User: How can a binder cover a site where exposed methionine and leucine sit among serines and charged side chains, satisfying both greasy and polar groups? The target is a DRTGG domain-containing protein from Eubacteriales.

Target: MTNLELEGLGFVPAGPVPEHEVTGGFCCDLLSWAMSRCTEGKVWFTVMGNINTVAVASLADAAAVVLCQEATWMPDALERAAQQGVALFTTDLPAYEAALVLARRLGQL

Starting minibinder: SREDIFREARKLIEAMIDEGDEELEELGEFVEKLLERMKEREENEERFLKKMEILLEFLKNQLADVKNEKIREIEEELEREVEEEEEEQ

Reply: The starting design uses its second and third helices. Binder Leu34, Ile54 and Phe58 cover the patch around target Met35, Ala55 and Leu59, while binder Arg47 and Lys51 pair with target Asp61. All structures and binding outcomes here are computed, not measured.

User: In the first step, do the binder swaps phenylalanine 30 to asparagine and arginine 72 to lysine enhance predicted affinity?

Reply: Yes, greatly, and this becomes the reference, the best design so far, on which the next swaps are made. On helix 2, Phe30 lies against target Ser32, Trp33 and Ser36. Asn30 hydrogen-bonds to the target's Ser32 backbone, Ser36 and Arg37, so an amide plausibly suits this polar rim better. Position 72 has no lasting target contact, though neither swap is tested alone.

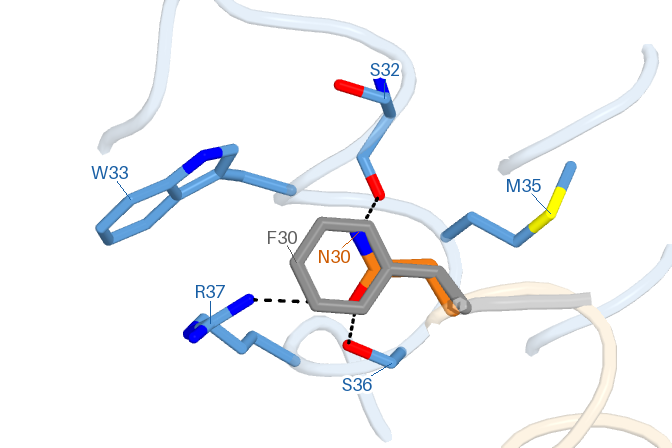
Phenylalanine 30 to asparagine, old side chain gray and new orange, with target Ser32, Trp33, Met35, Ser36 and Arg37 in blue. In every panel, a dashed line is a polar contact in that particular model; some don't hold up in repeat predictions, and the text doesn't count them.

User: Do isoleucine 13 to valine, glutamate 22 to alanine and glutamine 62 to methionine make the binder stick better?

Reply: Yes, predicted binding improves, and all three join the reference. Positions 13 and 22 stay off the target. On helix 3, Gln62 grazes target Asn52, and Met62 also brushes target Leu31. Binder Lys51 gains a hydrogen bond to the target's Leu59 backbone, but these small shifts give no clear explanation.

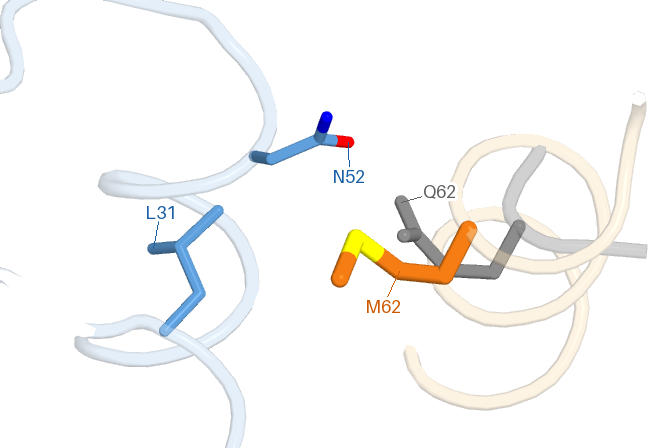
Glutamine 62 to methionine, with target Leu31 and Asn52.

User: Can a variant with lysine 33 to proline and phenylalanine 58 to valine out-bind the reference?

Reply: No, it is predicted to fall short. The Phe58 ring on helix 3 contacts target Leu31, Met35, Asn52, Ala55 and Val56, a surface valine hardly reaches. Pro33 keeps lysine's contact with target Ser36 but may strain helix 2.

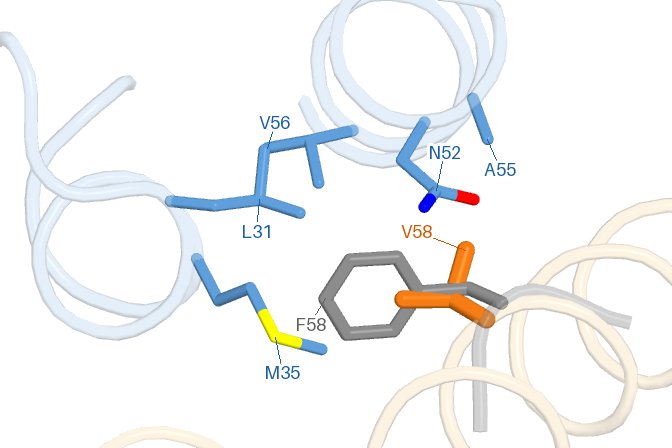
Phenylalanine 58 to valine, with target Leu31, Met35, Asn52, Ala55 and Val56.

User: Should glutamate 26 to alanine, arginine 47 to asparagine and glutamate 57 to glutamine go into affinity maturation?

Reply: No, they seem to undermine modelled binding severely. Ala26 loses glutamate's hydrogen bond to target Trp33, while the helix 3 swaps remove salt bridges from binder Arg47 to target Asp61 and binder Glu57 to target Arg80. Any of these losses could matter.

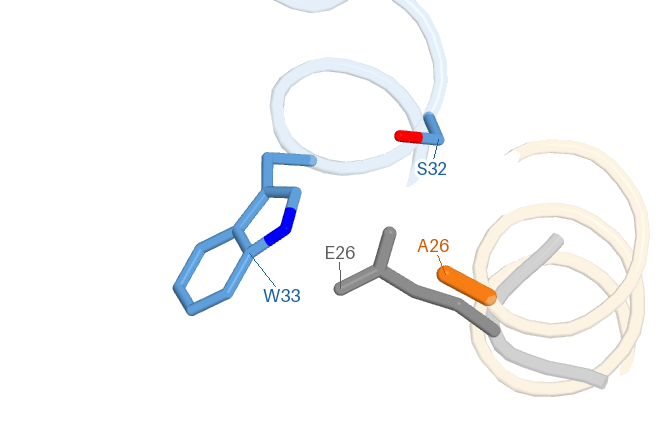
Glutamate 26 to alanine, with target Ser32 and Trp33.

User: What happens with leucine 34 to tyrosine and asparagine 68 to glutamate?

Reply: Predicted binding gets much weaker. Tyr34 keeps leucine's contacts with target Met35 and Leu59 and adds a hydrogen bond to the latter's backbone. However, binder Asn30 and Lys33 lose packing against the target's serines, suggesting that the ring displaces helix 2. Loop position 68 stays off the target.

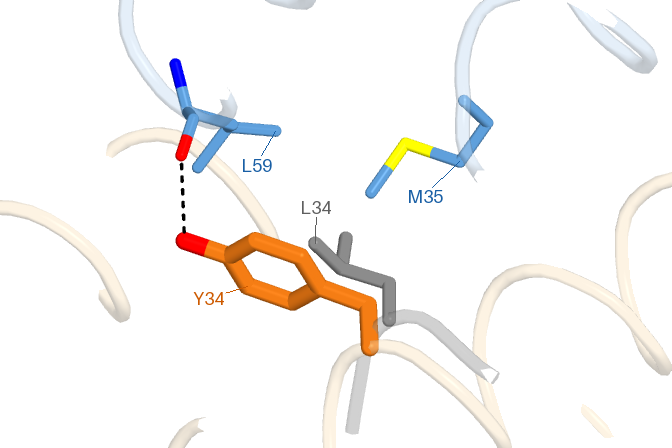
Leucine 34 to tyrosine, with target Met35 and Leu59.

User: How do leucine 34 to phenylalanine and lysine 51 to glutamine change affinity?

Reply: They probably lower it, and the predicted drop is large. Phe34 still meets target Met35 and Leu59, but Gln51 gives up lysine's salt bridge to target Asp61 and its bond to the target's Leu59 backbone. Both added bulk and lost charge may contribute.

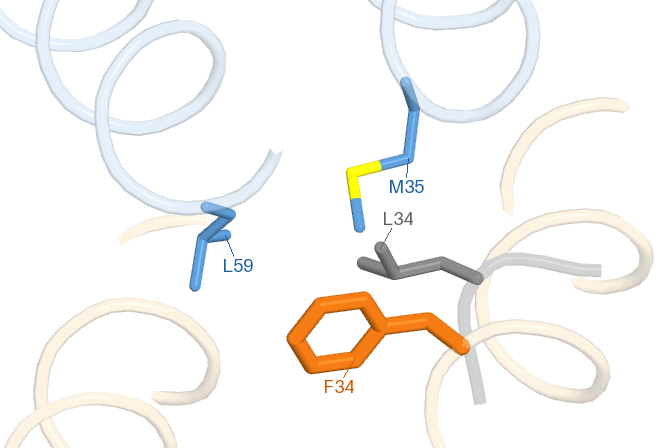
Leucine 34 to phenylalanine, with target Met35 and Leu59.

User: Does combining glutamate 26 to tyrosine with isoleucine 54 to glutamine enhance affinity over the reference?

Reply: No, predicted affinity is greatly diminished. In the reference, binder Glu26 bonds to target Trp33, and binder Ile54 rests against target Ala55, Leu59 and Gln84. Glutamine may suit that largely greasy spot poorly, but the variant cannot be placed reliably, so its contacts are unknown.

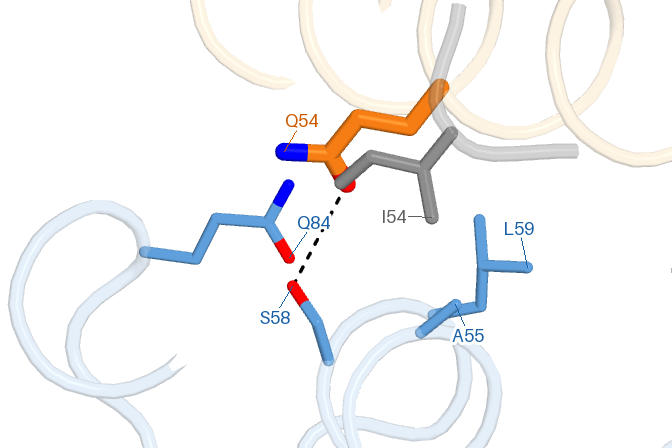
Isoleucine 54 to glutamine, with target Ala55, Ser58, Leu59 and Gln84.

User: Do leucine 34 to methionine and phenylalanine 58 to tyrosine help the binder stick?

Reply: No, they make computed binding far worse. Met34 keeps leucine's partners, while Tyr58 loses target Leu31, and binder Leu27, Val31 and Asn61 each lose some packing. Even conservative swaps may disturb a close fit.

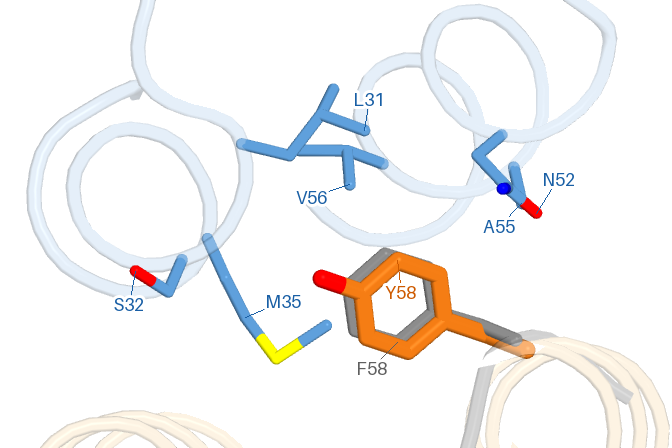
Phenylalanine 58 to tyrosine, with target Leu31, Ser32, Met35, Asn52, Ala55 and Val56.

User: Can a variant with glutamate 26 to aspartate and glutamate 69 to proline out-bind the reference?

Reply: Yes, it is predicted to, and it becomes the new reference. On helix 2, Glu26 bonds to and leans against target Trp33, whereas Asp26 hydrogen-bonds to both target Ser32 and Trp33. Binder Asn30 also regains a bond to target Arg37 lost in the second step. The shorter acid may fit the rim better, though Pro69, off the interface in helix 4, could contribute.

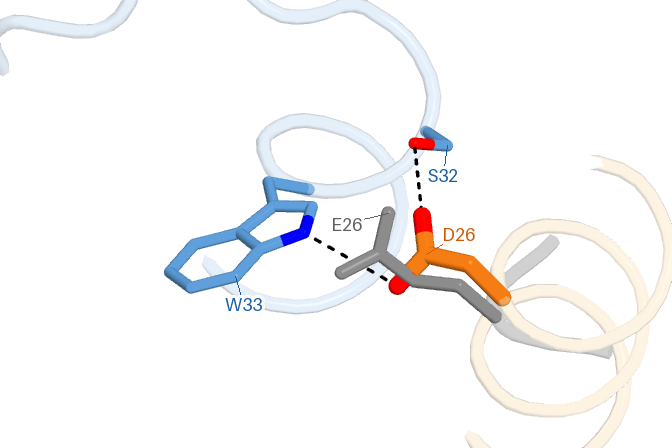
Glutamate 26 to aspartate, with target Ser32 and Trp33.

User: Should methionine 38 to lysine, lysine 70 to arginine and glutamate 76 to alanine go forward?

Reply: No, they seem to weaken predicted binding sharply. Unlike Met38, Lys38 on helix 2 reaches the target's Asp61 and Leu59 backbone, but binder Lys51 loses its own bond to that backbone. The lysines may compete. Positions 70 and 76, on helix 4, make no lasting target contact.

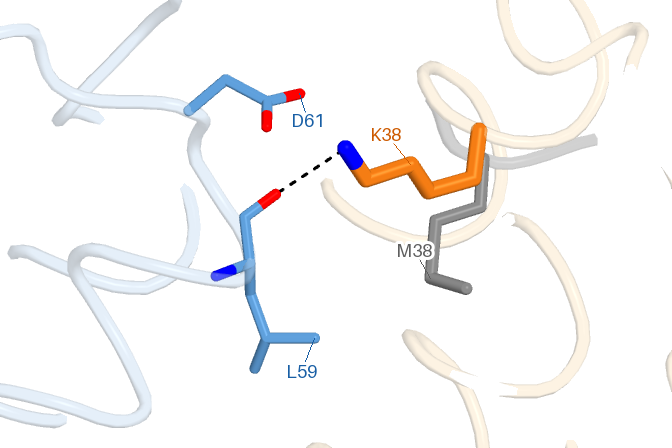
Methionine 38 to lysine, with target Leu59 and Asp61.

User: What happens if we go with lysine 51 to methionine and isoleucine 54 to tyrosine?

Reply: Modelled binding gets much weaker, and no dependable arrangement of the complex emerges. Methionine cannot replace lysine's salt bridge to target Asp61, and tyrosine may be too large for isoleucine's place by target Leu59, but these explanations are inferences.

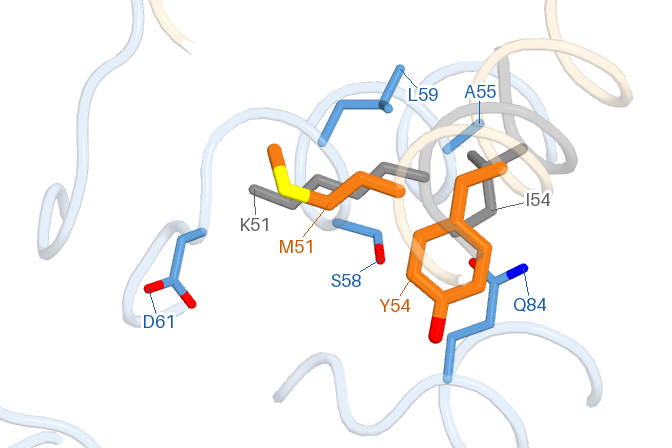
Isoleucine 54 to tyrosine and lysine 51 to methionine, with target Ala55, Ser58, Leu59, Asp61 and Gln84.

User: How do valine 31 to alanine and leucine 34 to tyrosine change affinity?

Reply: They probably lower it, by a wide margin in the predictions. Binder Val31 sits against target Met35, which alanine only skims. Tyr34 again bonds to the target's Leu59 backbone, but a smaller neighbour on helix 2 does not appear to rescue it.

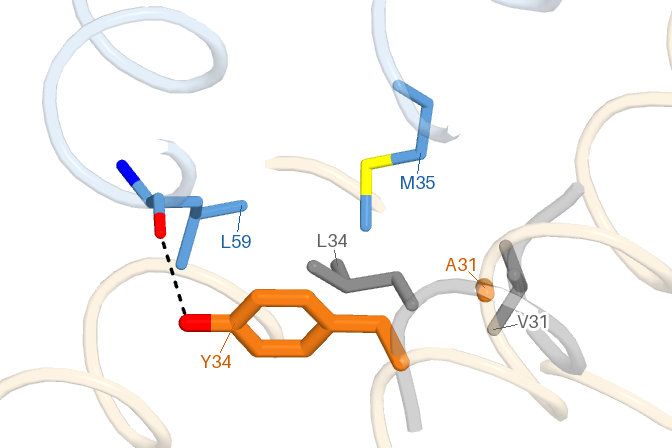
Leucine 34 to tyrosine and valine 31 to alanine, with target Met35 and Leu59.

User: Is affinity enhanced by asparagine 30 to serine, leucine 55 to isoleucine and phenylalanine 58 to tyrosine?

Reply: No, predicted affinity is diminished. Ser30 keeps the bond to the target's Ser32 backbone but, perhaps being too short, loses those to target Ser36 and Arg37. Tyr58 loses target Leu31, Ala55 and Val56. Ile55 touches target Leu59 as leucine does.

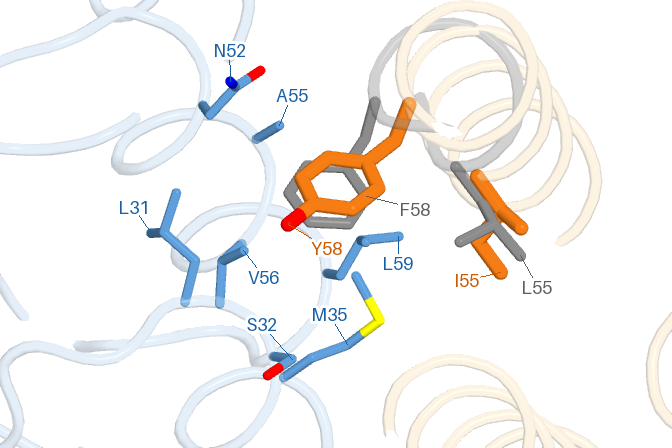
Phenylalanine 58 to tyrosine and leucine 55 to isoleucine, with target residues including Leu31, Met35, Asn52 and Leu59.

User: Does the binder stick better with leucine 34 to tyrosine, lysine 39 to valine and arginine 47 to lysine?

Reply: No, modelled binding is far worse. Tyr34 adds its backbone bond to target Leu59, but binder Asp26 loses its bonds to target Ser32 and Trp33. Lys47 scarcely reaches target Asp61, suggesting that arginine's length matters for the salt bridge. Position 39 stays off the target.

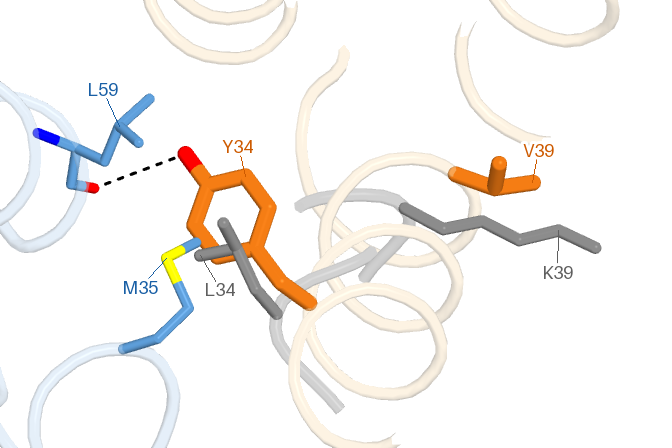
Leucine 34 to tyrosine and lysine 39 to valine, with target Met35 and Leu59.

User: Can valine 31 to alanine, leucine 34 to threonine and arginine 37 to glutamine beat the reference?

Reply: No, the variant falls short in predicted binding. Ala31 nearly loses target Met35, and Thr34 bonds to that residue's backbone but no longer covers target Leu59. Binder Arg37 bonds to the backbones of target Met35 and Ser36, while Gln37 keeps only the latter. The smaller side chains probably leave the patch underfilled.

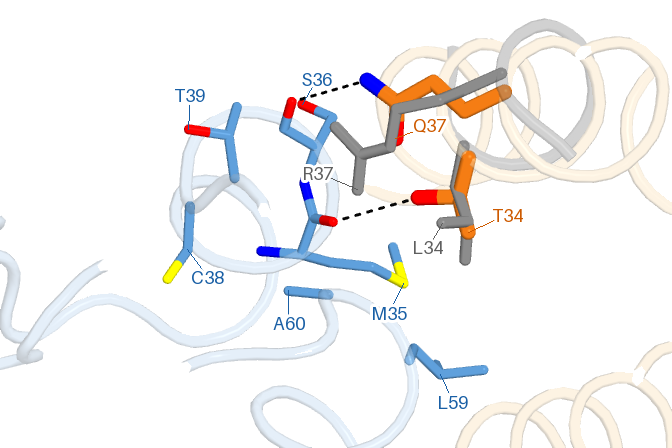
Arginine 37 to glutamine and leucine 34 to threonine, with target residues including Met35, Ser36 and Leu59.

User: Should asparagine 30 to aspartate and leucine 55 to histidine go into affinity maturation?

Reply: No, they seem to undermine predicted binding badly, and the variant's placement is too uncertain to read contacts from. Aspartate lacks the amide hydrogens that Asn30 can donate around target Ser32 and Ser36, and histidine is more polar than the leucine touching target Leu59. Either could be responsible.

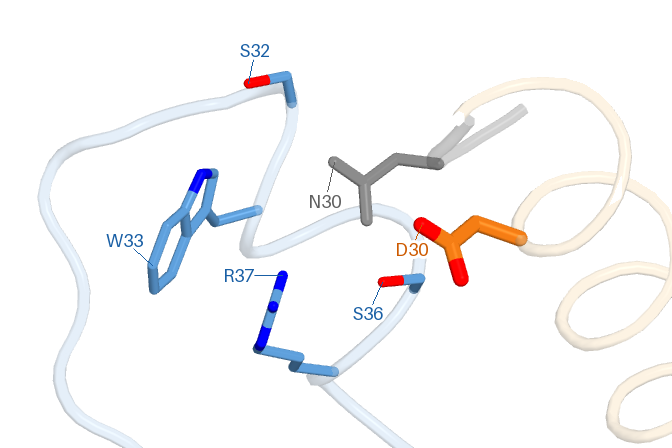
Asparagine 30 to aspartate, laid onto the reference's pose, with target Ser32, Trp33, Ser36 and Arg37.

User: Which design comes out best overall?

Reply: The reference from the ninth step, which has a confidently modelled interface and is predicted to bind far better than the start. It carries Val13, Ala22, Asp26, Asn30, Met62, Pro69 and Lys72.

Final sequence: SREDIFREARKLVEAMIDEGDAELEDLGENVEKLLERMKEREENEERFLKKMEILLEFLKNMLADVKNPKIKEIEEELEREVEEEEEEQ

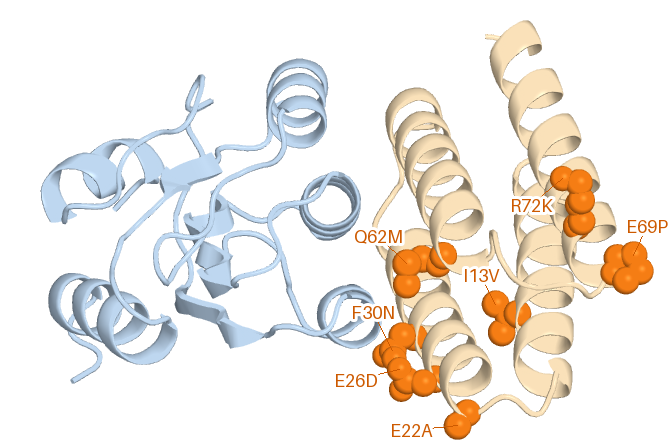
The final complex, target pale blue and binder pale orange, with side chains that differ from the start as orange spheres.

User: What does this target want from a binder?

Reply: The predictions favor a closely fitted hydrophobic centre, with binder Val31, Leu34, Ile54, Leu55 and Phe58 over target Met35, Ala55 and Leu59. At the rim formed by target Ser32, Trp33 and Ser36, they favor short hydrogen-bonding side chains, the binder's Asp26 and Asn30. Charges complete the fit, with binder Arg47 and Lys51 at target Asp61 and binder Glu57 at target Arg80.

In the binder, they disfavor rings at 34, smaller or more polar central residues, and lost salt bridges. An extra hydrogen bond is no assurance of improvement when existing contacts give way. Since every step combines swaps, each of these preferences remains an inference.